Editing a minibinder against a Legionella DUF1845 protein

The target was a DUF1845 domain-containing protein from Legionella.

Target sequence: MKAEITLNLRTREVYKLFERKINNDTLFIKAILHKFNKIRSSACRHTNTSKSLLDSMEHQFVQGIKVFTHETTRYEQLLYKKSEFNQKKIDFTAQFHPSILITNHLGILLVNFIDCYDKLVATIKLLHLAGCFSSDSDYYFHIKNIQKTANKVLSNVLVEPLRKS

Starting minibinder: SEEEEYLREMRIAIEFLLKEGDEGQDEGVANLARKTDNEKIVEIVLYFARKEGNKDVARVAEESLARVRAAQ

Every structure and binding outcome here was predicted by computation, and none was measured.

The first variant, N38Y, was predicted to weaken binding relative to the starting design, which served as the reference until a variant bettered it. The binder's Asn38, in a loop, had rested against the target's Ser165 and hydrogen-bonded to its backbone. Tyrosine may have been unable to keep that bond, but the variant could not be placed reliably on the target.

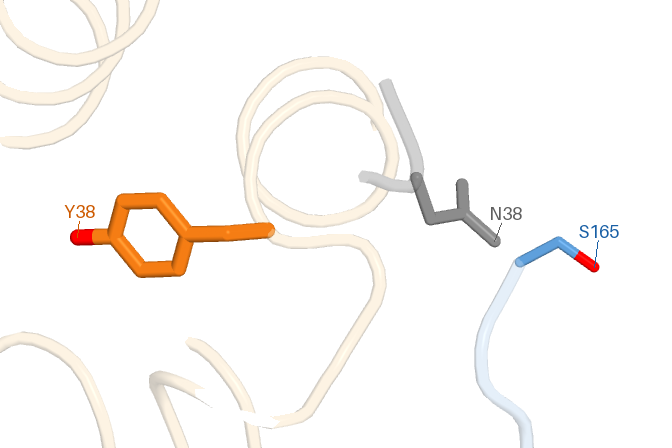
N38Y laid onto the reference pose near target Ser165, with the old side chain in gray, the new one in orange and the target in blue. In every panel, a dashed line is a polar contact in that particular model; the text counts only contacts that most of the models share.

Pairing N38Y with F48V also decreased predicted affinity. Phe48, in the binder's third helix, had made no consistent contact with the target. The binding arrangement was again uncertain, and the valine's own effect could not be separated out.

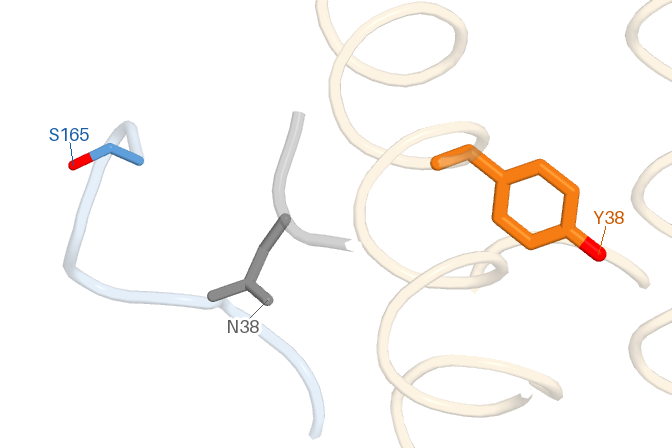
N38Y from the double variant, overlaid on the reference pose beside target Ser165.

With E20M, the modelled interface deteriorated. Glu20, in the binder's first helix, had formed a salt bridge with the target's Arg20, which neutral methionine cannot do. No dependable pose emerged to show whether anything replaced it.

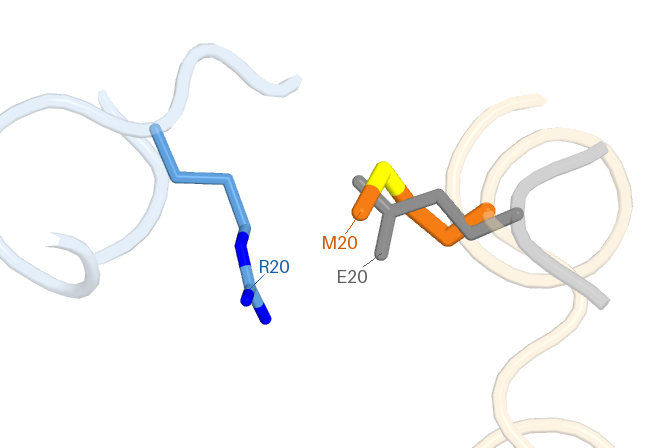
The binder's E20M edit beside the target's Arg20.

L17F was expected to reduce affinity. The binder's Leu17 had packed from the first helix against target Ser155 and Leu158. A rigid aromatic ring may have fitted there less well than leucine, although the complex was too uncertain to confirm this.

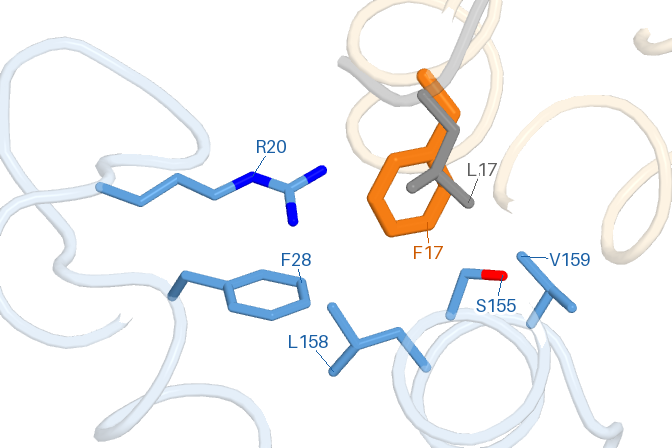
L17F among target Arg20, Phe28, Ser155, Leu158 and Val159.

Predicted affinity decreased with E9Q. Glu9, also in the binder's first helix, had made a salt bridge with target Lys38. Glutamine is similar in size but uncharged, so lost attraction was a plausible cause, though the variant had no trustworthy pose.

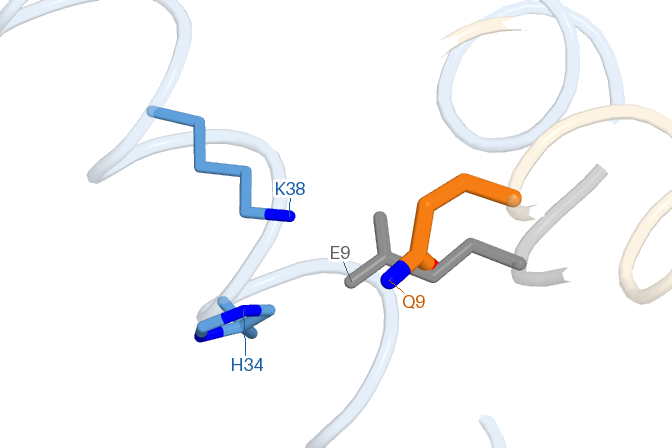
E9Q near target His34 and Lys38.

Q25A was predicted to strengthen binding. Gln25, in the binder's second helix, had hydrogen-bonded to target Arg20 and lain against Asn151 and Ser155. Alanine only grazed the latter pair, while the binder's Asn31 gained a hydrogen bond to target Asn156. The smaller side chain may have let the helix settle more favorably, outweighing the contacts it gave up. This variant became the reference.

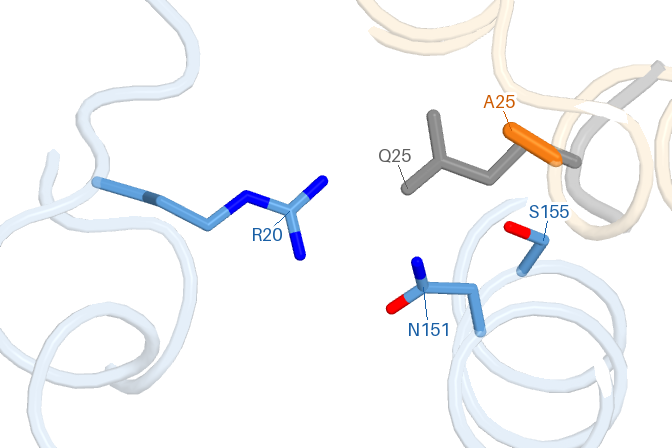
Q25A with target Arg20, Asn151 and Ser155.

On that background, E20Y sharply decreased predicted affinity. It removed the charge that had paired binder Glu20 with target Arg20, and the binder no longer had a well-defined placement. The bulky, stiff ring may have been hard to accommodate there.

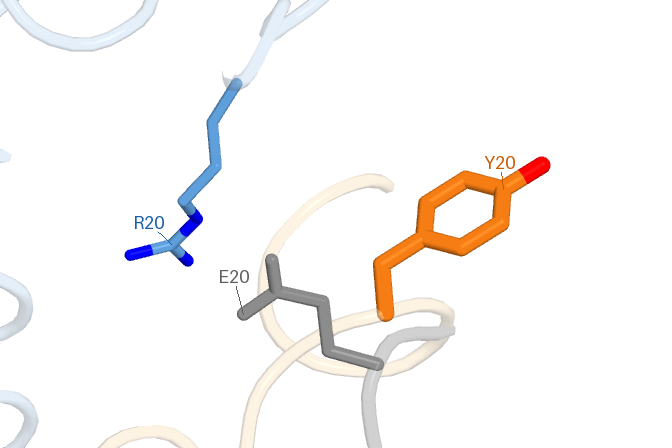
E20Y superimposed on the reference pose next to target Arg20.

E20M, now combined with Q25A, was expected to enhance affinity greatly. The binder's Met20 gave up the salt bridge and only brushed target Arg20 and Asn151, but the backbone of binder Gly24 gained a hydrogen bond to target Ser155. The salt bridge was evidently dispensable here, so tyrosine's problem had more likely been shape. Since the same edit had been unfavorable before Q25A, the small alanine may have allowed a fit that glutamine prevented. The new reference carried both edits.

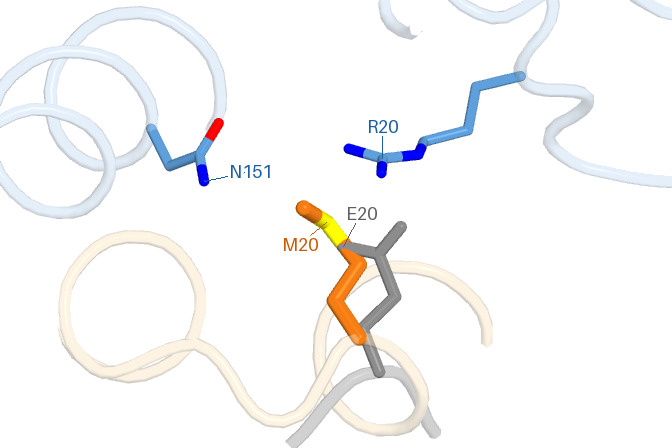
E20M alongside target Arg20 and Asn151.

The modelled interface deteriorated with K35M. In the reference, Lys35 on the binder's second helix formed a salt bridge with target Glu160 and leaned on Pro161. Methionine held neither contact, suggesting that the charge had kept the side chain in place. Binder Glu27 picked up a salt bridge with target Lys148, but binder Asn31 lost its bond to target Asn156.

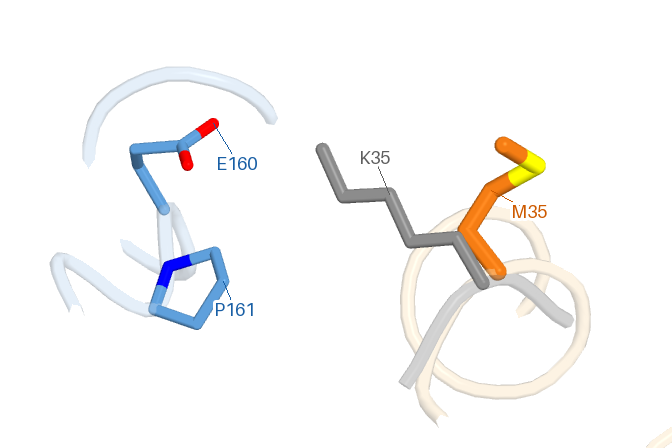
K35M near target Glu160 and Pro161.

A25D was predicted to weaken binding severely. The binder's Ala25 had sat in light contact with target Asn151, Lys152 and Ser155. No reliable pose was found with aspartate, but alanine's advantage over both aspartate and glutamine suggested a tight spot with little room for a polar group.

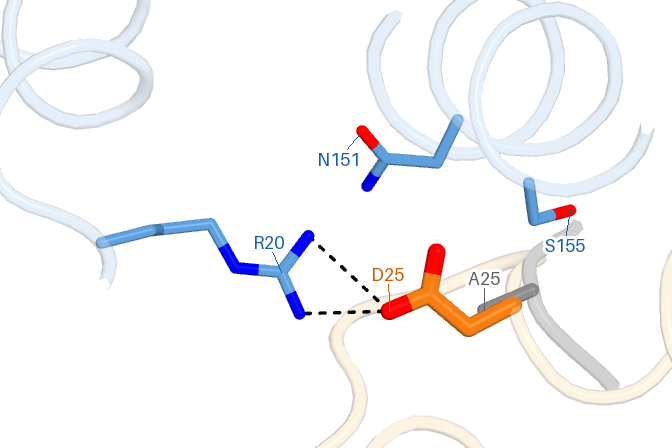
A25D with target Arg20, Asn151 and Ser155.

Together, F16A and G24Y produced a large decrease in predicted affinity. The binder's Phe16 had nestled against target Arg20, Lys21, Ile22, Phe28 and Leu158, while binder Gly24 had offered its backbone to target Ser155. One edit stripped away a broad nonpolar surface, and the other added bulk where the chains came close. Either could have accounted for the poorly defined complex.

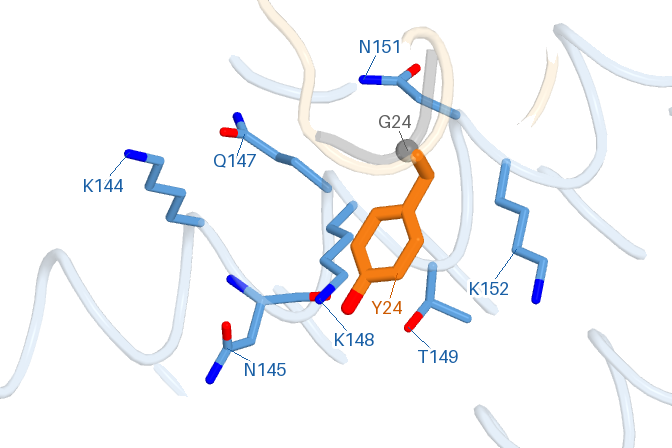
G24Y laid onto the reference pose, near target residues including Gln147, Lys148, Asn151 and Lys152.

E9Q, retried on the current reference, was again expected to reduce affinity. This time the contacts could be read: binder Gln9 scarcely reached target Lys38, and the bond between binder Asn31 and target Asn156 disappeared. Both attempts pointed to a preference for negative charge at this position.

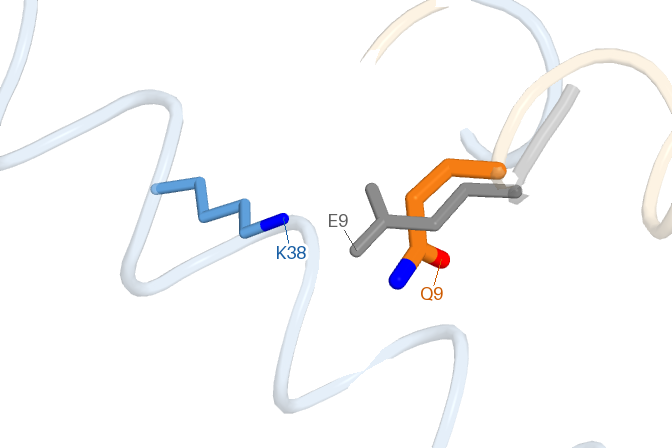
E9Q beside target Lys38.

With E23D and N38Y together, the modelled interface improved. Asp23, at the start of the binder's second helix, still touched target Lys148 but lacked glutamate's salt bridge to it. The binder's Asn38 had by now lost steady contact with the target, whereas Tyr38 lay along target Arg163, Lys164 and Ser165. Binder Glu3 also met target Arg163, and binder Tyr6 gained packing and a hydrogen bond to the backbone of target Leu162, although binder Phe16 lost contact with target Leu158.

Tyrosine may have fared differently this time because there was no longer an asparagine hydrogen bond to sacrifice, but this variant alone could not divide the credit. Both edits passed into the reference.

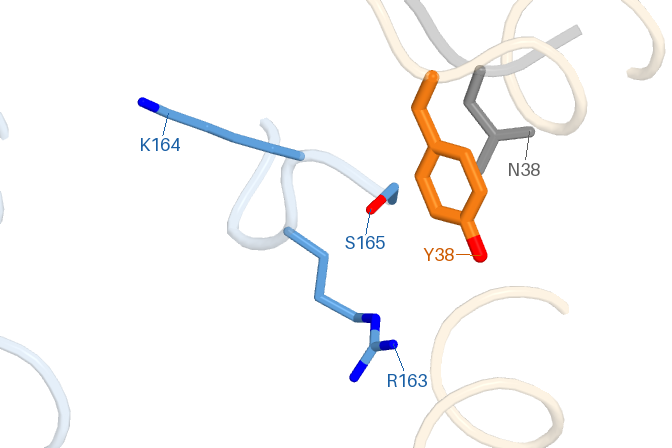
N38Y with target Arg163, Lys164 and Ser165.

The combination of A13L and N31L was predicted to weaken binding greatly. The binder's Ala13 had sat against target Leu158, and its Asn31 had hydrogen-bonded to target Asn156. Leucine added bulk at the first site and removed the polar amide at the second. With no credible pose, the responsibility stayed unresolved.

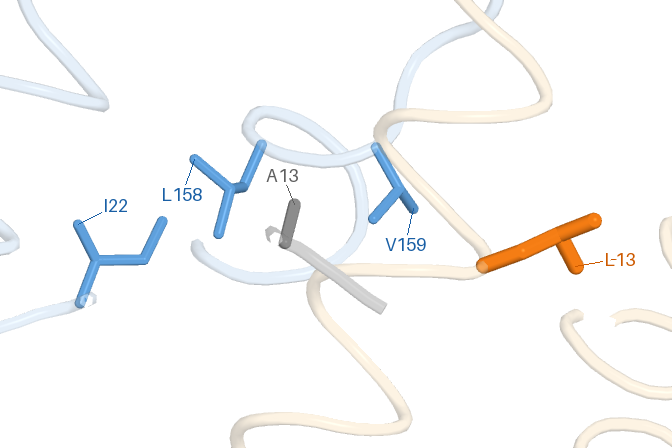
A13L overlaid on the reference pose, near target Ile22, Leu158 and Val159.

Predicted affinity decreased steeply with Y6R. Tyr6, early in the binder's first helix, had packed against target Leu162 and Arg163 and bonded to the Leu162 backbone. Arginine merely skimmed target Pro161 and Arg163. The binder also lost the packing of Glu3 and Lys35 and the hydrogen bond from Asn31. Replacing a flat ring with a positive charge beside a target arginine probably loosened this whole region.

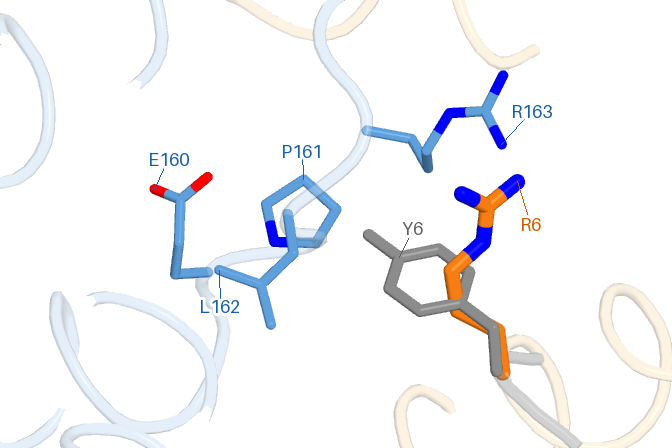
Y6R beside target Glu160, Pro161, Leu162 and Arg163.

The reversion Y38N made the modelled interface deteriorate markedly. Asparagine kept no stable hold on the target's Arg163 to Ser165 stretch, and binder Glu3 parted from target Arg163. Because binder Asp23 remained, this variant isolated the tyrosine and showed that the reference depended on it.

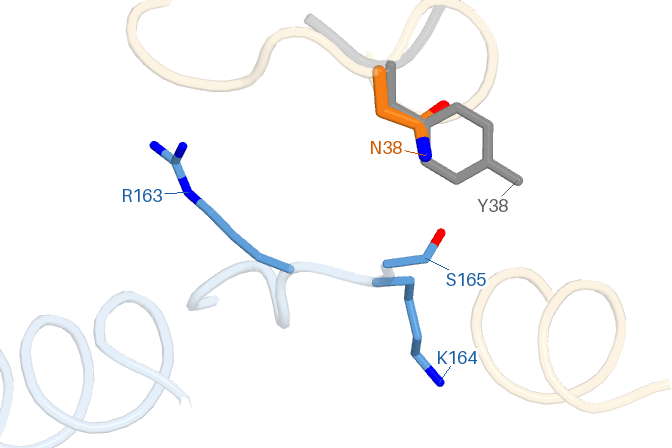
Y38N near target Arg163, Lys164 and Ser165.

F16M with L17F was expected to reduce affinity substantially. The binder's Phe16 had covered target Arg20, Lys21, Ile22 and Phe28, and its Leu17 had met target Ser155 and Leu158. Both replacements were hydrophobic, yet the binder found no clear position, suggesting that shape mattered too. L17F had been unfavorable alone on the starting design, but the share due to F16M was unknown.

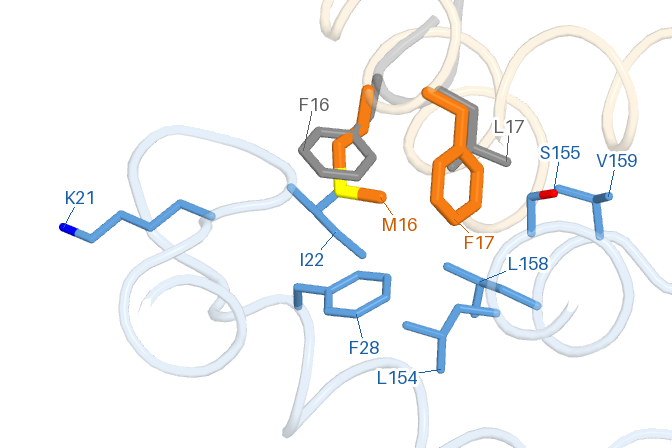
F16M and L17F among target residues including Lys21, Ile22, Phe28, Ser155 and Leu158.

A13L on its own decreased predicted affinity. The binder's Leu13 reached target Ile22 as well as Leu158, but neighboring binder Ile12 lost target Ile22 and Asn23, and binder Tyr6 no longer packed against target Leu162. The larger side chain seemed to win its new contact by pushing other parts of the helix away.

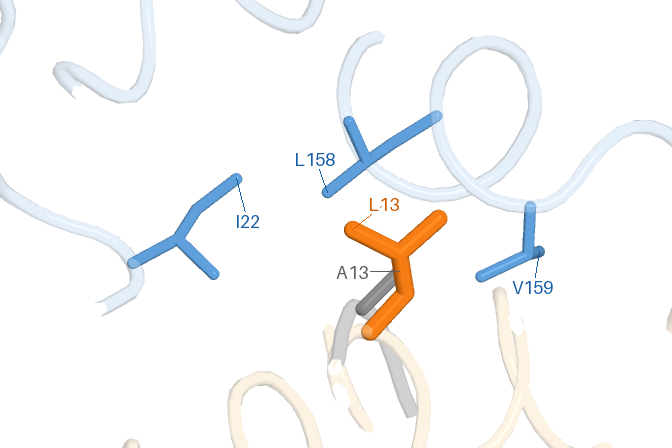
A13L with target Ile22, Leu158 and Val159.

Y38L was predicted to weaken binding considerably. The binder's Tyr38 had spanned target Arg163, Lys164 and Ser165, and with leucine the placement became unreliable. As neither asparagine nor leucine could stand in for it on this background, the broad aromatic side chain was probably what suited the site.

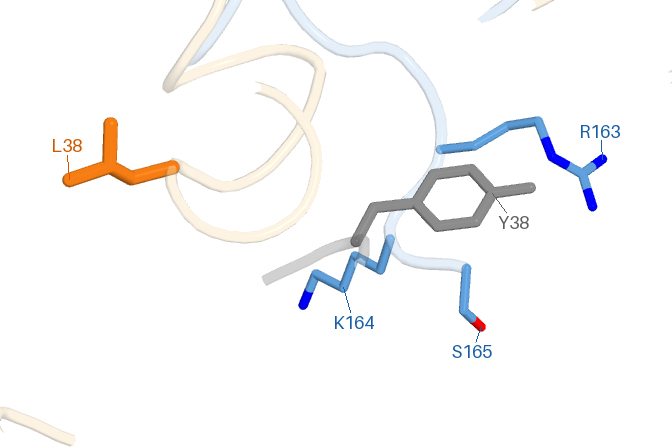
Y38L superimposed on the reference pose beside target Arg163, Lys164 and Ser165.

The best design overall carried E20M, E23D, Q25A and N38Y. Its interface was modelled with confidence, and its predicted binding was much stronger than that of the starting design.

Final minibinder: SEEEEYLREMRIAIEFLLKMGDDGADEGVANLARKTDYEKIVEIVLYFARKEGNKDVARVAEESLARVRAAQ

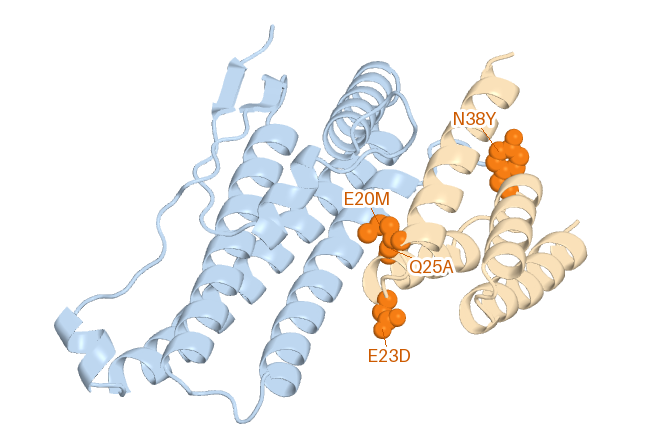
The whole final complex, with the target in pale blue, the binder in pale orange and the side chains changed by E20M, E23D, Q25A and N38Y as orange spheres.

Against this target, the predictions favored a closely fitted hydrophobic face on the binder's first helix. Binder Ile12 and Phe16 covered the target loop around Ile22, with the ring also reaching target Phe28, while binder Met10, Ala13 and Leu17, joined by Leu32 from the second helix, covered the patch around target Leu158 and Val159. The target's Leu162 to Ser165 tail was best served by tyrosines at binder positions 6 and 38, the latter only once the other edits were present.

Around that face, the predictions favored a negative binder Glu9 opposite target Lys38 and a positive binder Lys35 opposite target Glu160. The best model also had hydrogen bonds from binder Asp22, the Gly24 backbone and Asn31 to target Asn151, Ser155 and Asn156, respectively. Nearby, a small alanine was preferred at binder position 25, and flexible methionine at position 20 helped only after that change.

On the binder, the predictions argued against extra bulk at positions 13 and 17, tyrosine at 20, larger polar side chains at 25, arginine at 6, and removing the charges at 9 and 35. They also favored revisiting rejected edits after the interface had changed, since E20M and N38Y both lowered predicted affinity at first and both ended up in the best design.